Client: The target is a carrier domain-containing protein from Streptomyces, possibly just one domain of it: MSVTQQSVFGFMRDQLKKTFQIPDDQIEPTTTFGELELDSLALAELAVLLGEELGVTVTEDGITAETTLAEFAGEVEALVAPARAAQ

The starting nanobody is: QLQLVETGGGLVKPGGSLRLSCVVSGFTDDDYVDAWVRQAPGKELEWVSSISEKFGIIYYEDSVKGRFTISTDNAKNTLYLQMSSLKPEDTAVYYCARVLPGLGGEIYWGQGTQVTVSS

Predicted starting complex, target first:
Amino acid sequence: MSVTQQSVFGFMRDQLKKTFQIPDDQIEPTTTFGELELDSLALAELAVLLGEELGVTVTEDGITAETTLAEFAGEVEALVAPARAAQ
Amino acid sequence: QLQLVETGGGLVKPGGSLRLSCVVSGFTDDDYVDAWVRQAPGKELEWVSSISEKFGIIYYEDSVKGRFTISTDNAKNTLYLQMSSLKPEDTAVYYCARVLPGLGGEIYWGQGTQVTVSS
Repeated sequence: MSVTQQSVFGFMRDQLKKTFQIPDDQIEPTTTFGELELDSLALAELAVLLGEELGVTVTEDGITAETTLAEFAGEVEALVAPARAAQ
Repeated sequence: QLQLVETGGGLVKPGGSLRLSCVVSGFTDDDYVDAWVRQAPGKELEWVSSISEKFGIIYYEDSVKGRFTISTDNAKNTLYLQMSSLKPEDTAVYYCARVLPGLGGEIYWGQGTQVTVSS
């Protein structure tokens, strides 16, 4: 997790607003990646941002247009957060 | 009923390779995260690598990036860790774990397999 212990969904929302200029009212937990209309370069950039912040690698093939932001964020939380919770 | 059983540990010289396997039984959900966690003597647990095959997301701890590869074979309900370029610092008991995403966040653990990297 980030230095601030921000949730993965919160981090993603911040990056979608700041880096990709997505209006905040389009960013809901049930929003899908397809609804954001991000091209493959934008998805790759988001994957880099997640890697730098959280240490995860996201393949471009792993994110589909039907995947919701909440589903994805929850999975990333499980990948990185359990070690901290187990401590 | 959920069981995780690790195999593949052993003694190997520095620079060598090992492949750990974890067979999972008694589990039917398709939304889970699999992980390898290690504990070196006198140290805390270290989350080495984890994978979500459902979403194609992989995590590696910085010290193992480029040397370790996590993978799964769903037909055999098996999680793997391919370890290459092993160093004495990789000496630890390696546990596989399965994490259920969500509010409950339960973690199920194997019993561990010893990896020793020594001259």

Consultant: Nothing here is measured in a lab; structures and outcomes alike are computed predictions.

Client: What happens with Ser50→Phe and Ile51→Glu in the binder's CDR2?

Consultant: This candidate is predicted to bind far worse. Ser50 rests against target Leu79 and hydrogen-bonds to its backbone, while Ile51 only grazes that leucine. The candidate has no reliable placement, so its contacts are unknown. A bulky ring unable to make that hydrogen bond, or a charge near a nonpolar patch, could be responsible.

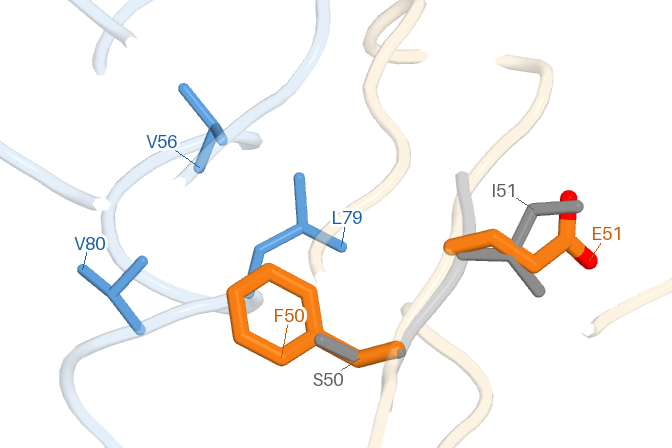
Ser50→Phe and Ile51→Glu laid onto the starting pose, with old side chains gray, new ones orange, and target Val56, Leu79 and Val80 blue. Dashes in these pictures mark polar contacts in a single prediction; only those that persist from model to model count as bonds in the text.

Client: How about Ser50→Leu with Val99→Glu in CDR3?

Consultant: Computed binding goes down sharply, and no dependable complex emerges. Leucine lacks the hydroxyl that Ser50 offers the backbone of target Leu79. Glutamate puts an acid where Val99 brushes target Ala78, on an already acidic helix. Either could hurt.

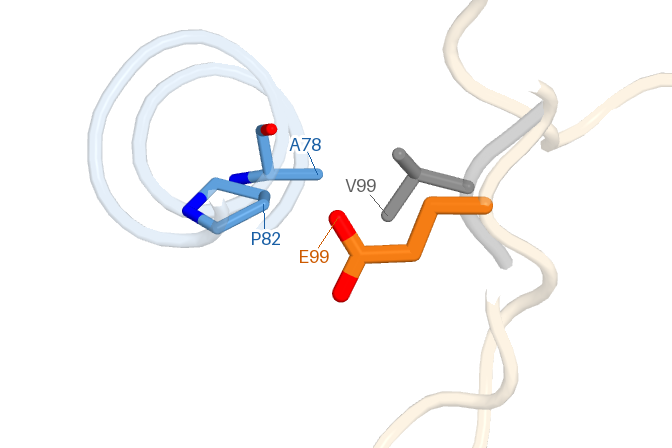
Val99→Glu overlaid on the starting pose, beside target Ala78 and Pro82.

Client: And Ser52→His alone, in CDR2?

Consultant: It is predicted to be very damaging. Ser52 hydrogen-bonds to target Glu75 and fits against both Glu75 and Leu79. With histidine the binding position becomes uncertain, which suggests that a ring is too large for this spot against the helix.

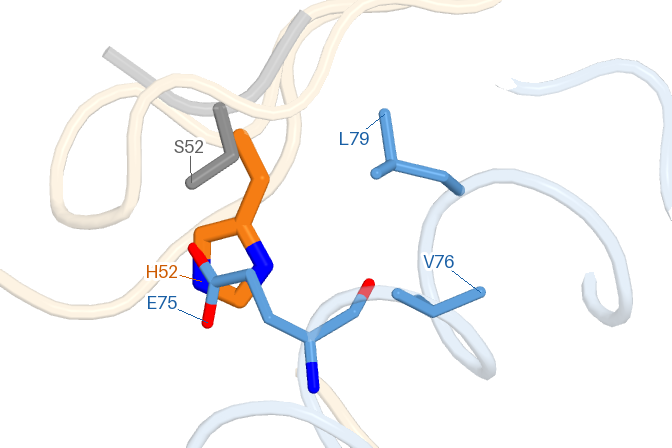
Ser52→His on the starting pose, with target Glu75, Val76 and Leu79.

Client: What does Phe55→Ser do in the same loop?

Consultant: It brings a large predicted loss. Phe55 lies against target Thr67 in a loop and Glu75 in the helix. Serine probably covers too little of that surface, and the candidate cannot be placed with confidence.

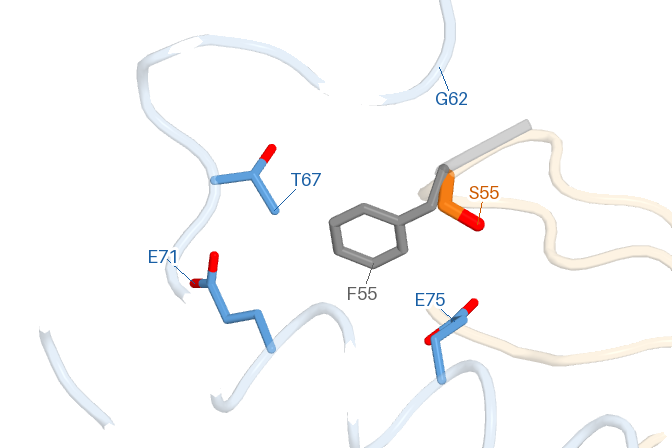
Phe55→Ser on the starting pose, with target Gly62, Thr67, Glu71 and Glu75.

Client: And Phe55→Lys?

Consultant: That is also predicted to weaken binding greatly, leaving no trustworthy arrangement. Lysine might seem a natural partner for target Glu75, but both replacements suggest that the broad, nonpolar ring matters more here than polarity or opposite charge.

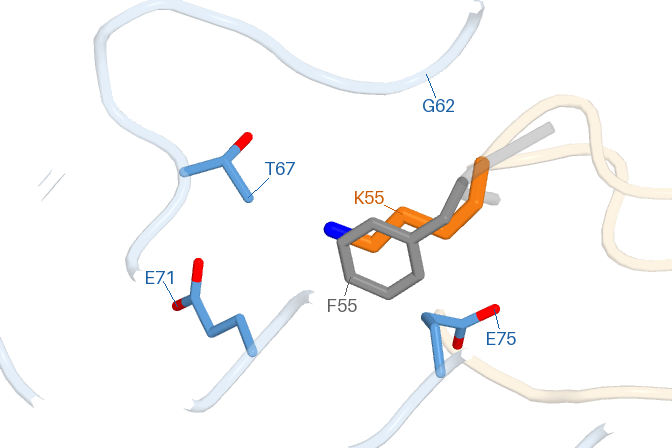
Phe55→Lys near target Gly62, Thr67, Glu71 and Glu75.

Client: What about Val33→Gly in CDR1 with Ser52→Met?

Consultant: The pair is predicted to bind much worse, with no clear docking position. Val33 sits against target Glu75, Ala78 and Leu79, and glycine removes that side chain. Methionine meanwhile gives up Ser52's hydroxyl, a partner for target Glu75. Their effects cannot be separated.

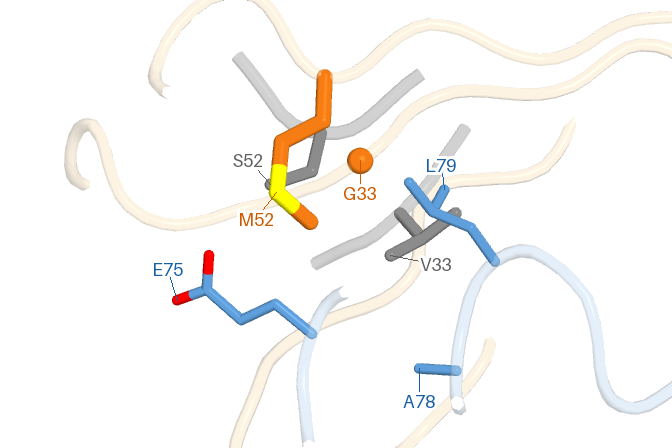
Val33→Gly and Ser52→Met with target Glu75, Ala78 and Leu79.

Client: How does Asp31→Glu in CDR1 fare?

Consultant: Computed binding is about unchanged, so the starting design remains the incumbent. Asp31 holds a negative charge near target Glu75. The longer Glu31 touches target Glu71 but is close to both acids, so repulsion presumably persists. Binder Ser52 also loses its packing against target Glu75, and binder Ile58 its backbone hydrogen bond with target Thr57.

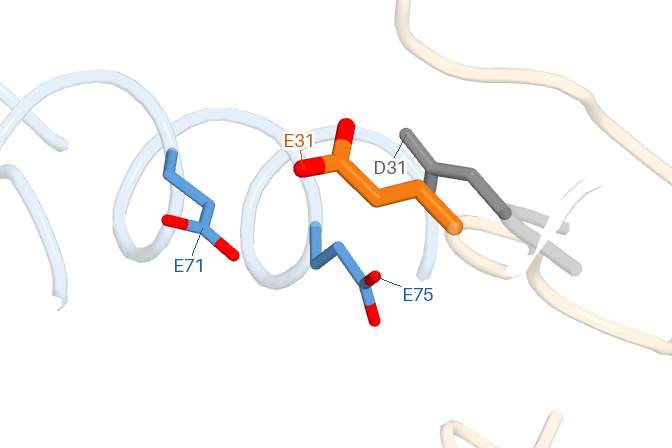
Asp31→Glu beside target Glu71 and Glu75.

Client: And Asp31→Ser?

Consultant: This candidate is predicted to bind better and becomes the incumbent. Where aspartate faces target Glu75 with a like charge, serine hydrogen-bonds to it. Binder Lys54 gains packing and a salt bridge with that glutamate, though binder Ser52 stops packing against it, and binder Pro101 now meets target Gly74. Removing the acid plausibly lets the binder settle around Glu75.

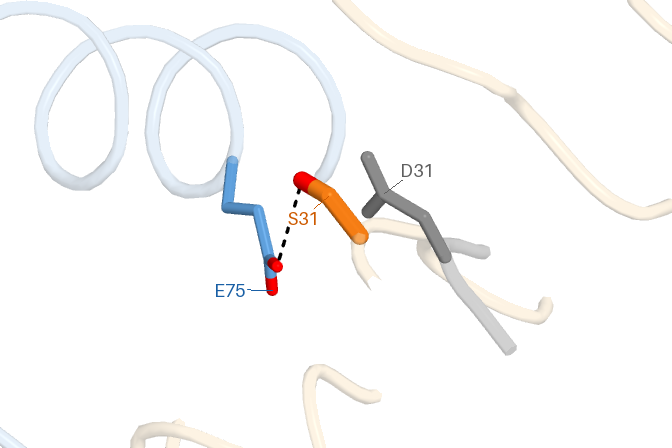
Asp31→Ser beside target Glu75.

Client: From there, what about Ser31→Tyr with Ser52→Met?

Consultant: Together they are predicted to be severely damaging, and the binder's placement is unresolved. Both serines hydrogen-bond to target Glu75 in the incumbent. Larger side chains probably cannot reproduce that close fit, though neither substitution is isolated here.

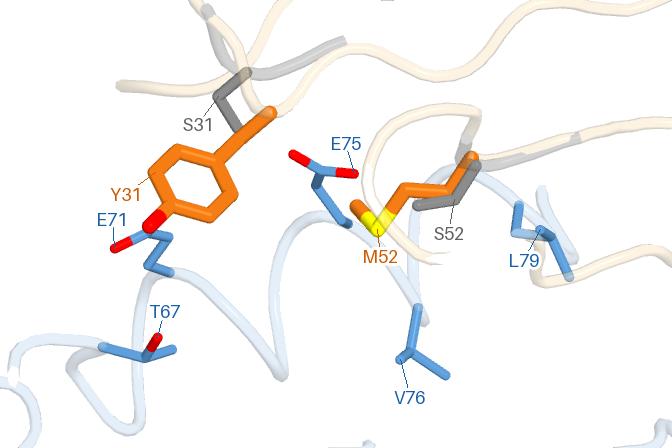
Ser31→Tyr and Ser52→Met on the incumbent's pose, with target Thr67, Glu71, Glu75 and Leu79.

Client: What is the effect of Lys54→Tyr in CDR2?

Consultant: Computed binding falls steeply. Lys54 forms salt bridges with target Glu71 and Glu75, about one helical turn apart. Neutral tyrosine can make neither, and no credible complex results, so the positive charge appears important.

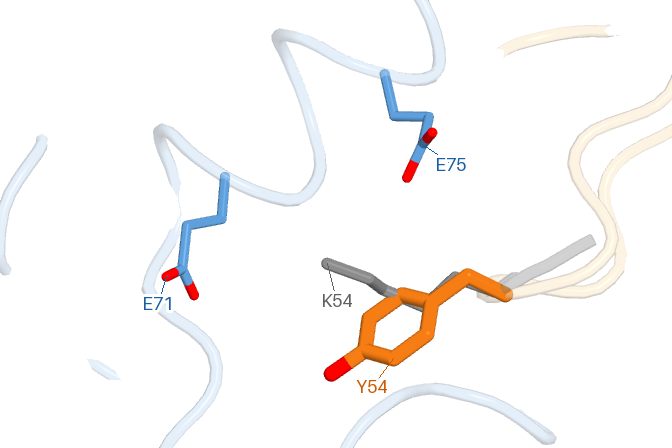
Lys54→Tyr with target Glu71 and Glu75.

Client: How about Asp30→Ser in CDR1 with Val99→Ile?

Consultant: That is a predicted gain, and both substitutions join the incumbent. The contacts do not explain it: before and after, position 30 only skims target Glu75, and position 99 target Ala78. Less negative charge near an acidic helix could help, but that is an inference.

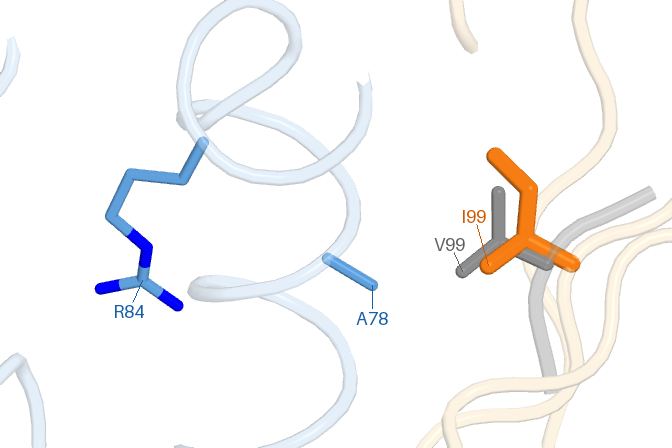
Val99→Ile with target Ala78 and Arg84.

Client: What if Ser31→Lys comes with Lys54→Phe?

Consultant: The candidate is predicted to bind far worse and has no well-defined position. It removes the serine that hydrogen-bonds to target Glu75 and the lysine that bridges target Glu71 and Glu75. A positive charge at binder position 31 apparently cannot make up for those changes.

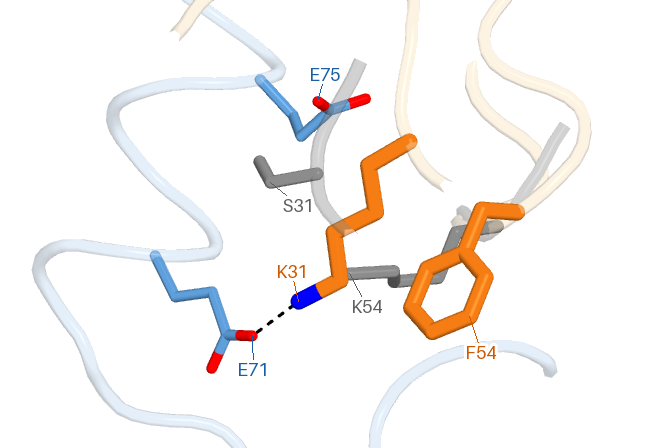
Ser31→Lys and Lys54→Phe near target Glu71 and Glu75.

Client: And Ile99→Val with Leu100→Ile, both in CDR3?

Consultant: They are predicted to be tolerated, with about equal binding, so the incumbent stays. Val99 sits more snugly against target Ala78 than isoleucine does. Ile100 grazes target Ala85, whereas Leu100 has no steady partner, and binder Ile57 loses touch with target Phe72. These CDR3 positions seem to accept similar nonpolar side chains.

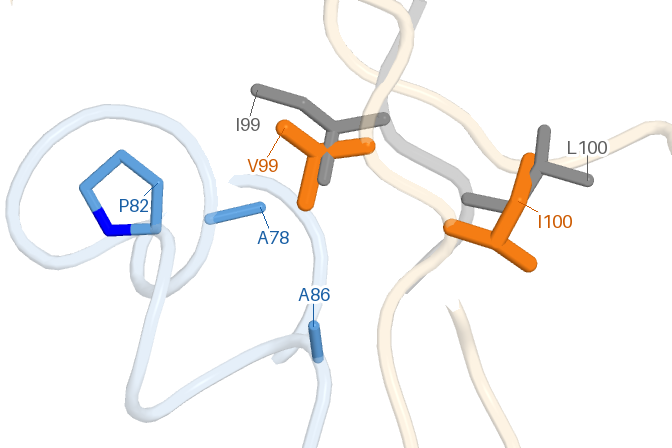
Ile99→Val and Leu100→Ile with target Ala78, Pro82 and Ala86.

Client: What about Ile57→Leu in CDR2 with Ile99→Val?

Consultant: Computed binding goes down. Ile57 nestles among target Val56, Val58, Phe72 and Leu79; leucine trades Val56 for Val76. Val99 again meets target Ala78, and binder Ile58 gains a backbone hydrogen bond with target Thr57, but binder Lys54 loses its salt bridge to target Glu75. Since Val99 is tolerated in the previous candidate, the altered branching at 57 is the likelier cause.

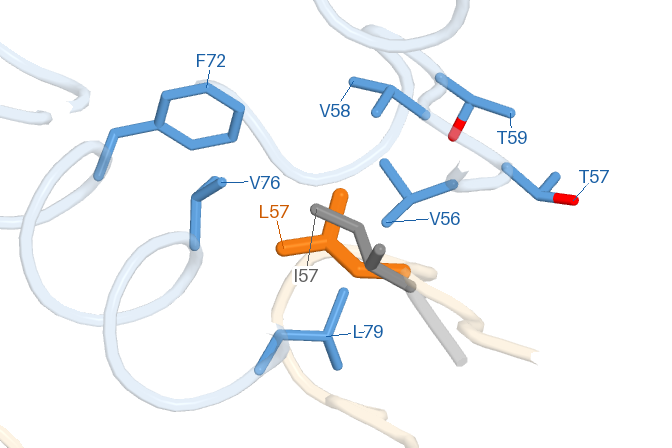
Ile57→Leu among target Val56, Val58, Phe72, Val76 and Leu79.

Client: And Ser31→Asp with Ile99→Val?

Consultant: The predicted loss is large. Ser31's hydrogen bond to target Glu75 gives way to a like charge, and binder Lys54 loses its bridge to that glutamate. Binder Phe55 and Tyr59 also part from target Gly62 and Leu79, respectively. Added packing by binder Ser52 and Val99, and a backbone hydrogen bond from binder Gly56 to target Thr59, do not compensate. The earlier Asp31→Ser result points to the acid as the main cause.

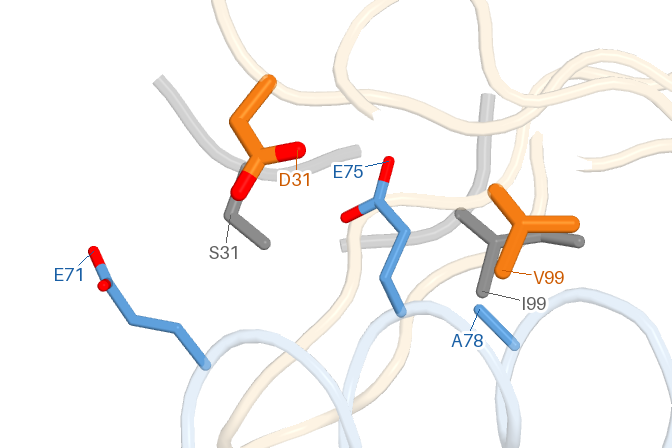
Ser31→Asp and Ile99→Val with target Glu71, Glu75 and Ala78.

Client: How do Ser52→Arg and Lys54→Gln fare?

Consultant: They are predicted to weaken binding drastically, leaving the complex uncertain. Glutamine cannot keep Lys54's salt bridges to target Glu71 and Glu75. Arginine supplies a positive charge, but may be too bulky where Ser52 hydrogen-bonds to target Glu75.

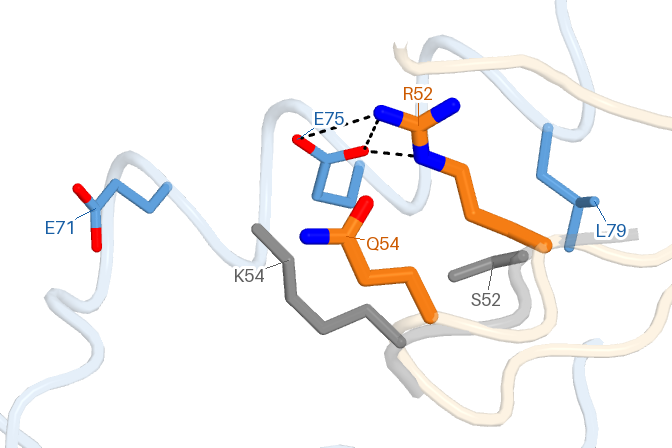
Ser52→Arg and Lys54→Gln with target Glu71, Glu75 and Leu79.

Client: What about Gly56→Asn with Ile58→Ala, both in CDR2?

Consultant: Computed binding goes up, making this the incumbent. Gly56 hardly reaches target Thr57, whereas Asn56 lies against Asp61 in the target's loop and hydrogen-bonds to it. Position 58 stays only marginally in touch with target Val56 and Leu79, and binder Ile57 loses contact with target Phe72. An amide donating to a carboxylate is a plausible explanation, although alanine may contribute.

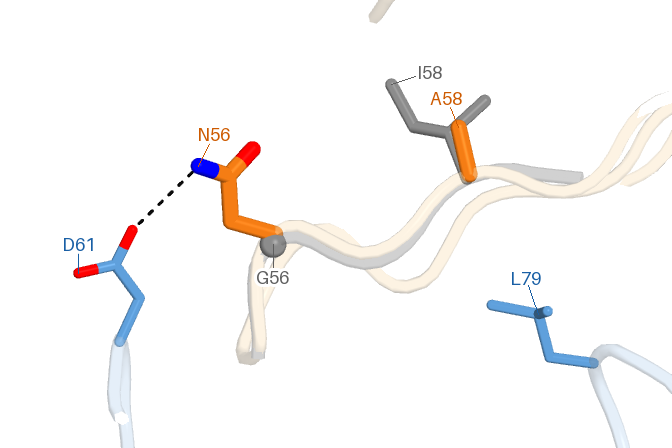
Gly56→Asn and Ile58→Ala with target Asp61 and Leu79.

Client: And Ile51→Trp with Ile57→Asn?

Consultant: This combination is predicted to be highly damaging, with no reliable fit. Ile57 contacts target Val56, Val58 and Leu79, a greasy patch that should suit polar asparagine poorly. Ile51 scarcely meets target Leu79, but tryptophan there might distort CDR2.

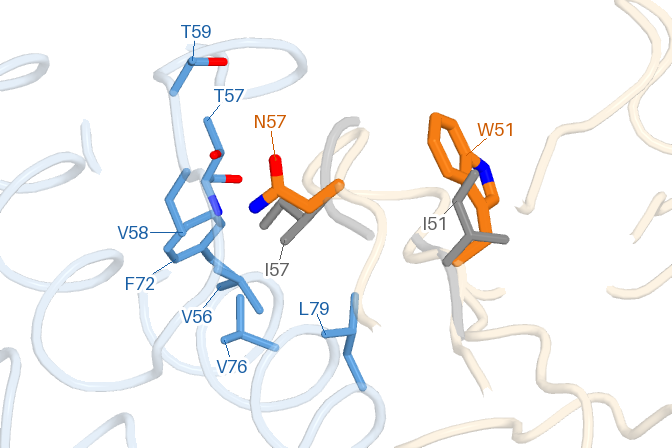
Ile51→Trp and Ile57→Asn on the incumbent's pose, with target Val56, Val58, Phe72 and Leu79.

Client: What do Ser52→Ile and Phe55→Thr do?

Consultant: They give a heavy predicted loss, and the new contacts cannot be assigned. Isoleucine has no hydroxyl to replace Ser52's bond to target Glu75. Threonine is probably too small to stand in for Phe55, which in the incumbent spans target Gly62, Ile63, Thr67, Phe72 and Glu75.

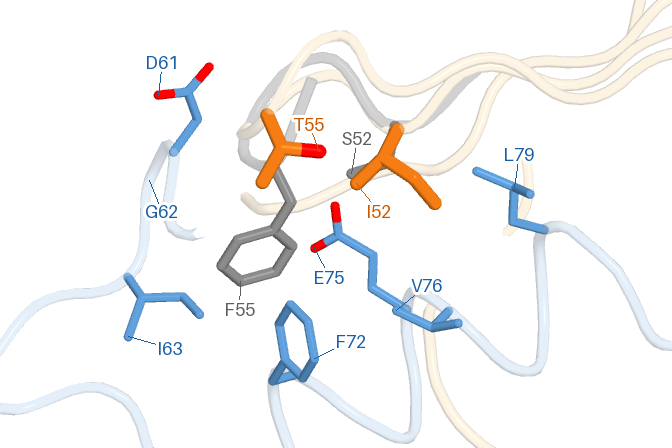
Ser52→Ile and Phe55→Thr on the incumbent's pose, with target Gly62, Ile63, Phe72, Glu75 and Leu79.

Client: Which design comes out best overall?

Consultant: The incumbent carrying Asp30→Ser, Asp31→Ser, Gly56→Asn, Ile58→Ala and Val99→Ile. It is predicted to bind far better than the start, with a confidently modelled interface.

Its sequence is: QLQLVETGGGLVKPGGSLRLSCVVSGFTDSSYVDAWVRQAPGKELEWVSSISEKFNIAYYEDSVKGRFTISTDNAKNTLYLQMSSLKPEDTAVYYCARILPGLGGEIYWGQGTQVTVSS

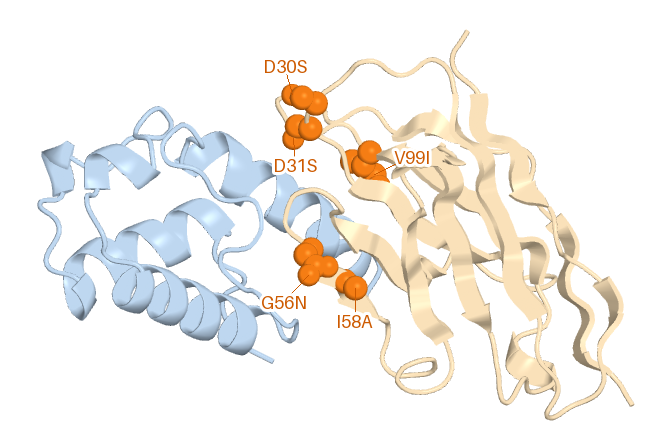
The whole final complex, with the target pale blue, the binder pale orange and side chains that differ from the start as orange spheres.

Client: So what does this target want from a binder?

Consultant: Around the target's acidic Glu71 and Glu75, the predictions favor a positive charge at binder position 54 and small hydrogen-bonding serines at 31 and 52. They also favor nonpolar cover: an aromatic ring at binder position 55, between the target's loop and helix, and isoleucine at 57 against target Val56, Val58 and Leu79.

In the best model, binder Ser50 hydrogen-bonds to the backbone of target Leu79 and binder Asn56 to target Asp61, though neither is varied alone. Binder Val33, Trp47, Tyr59 and Pro101 add packing along the helical face.

The predictions argue against an acid at binder position 31, bulk at 52 and probably 50, losing the charge at 54, and polar replacements at 55 and probably 57.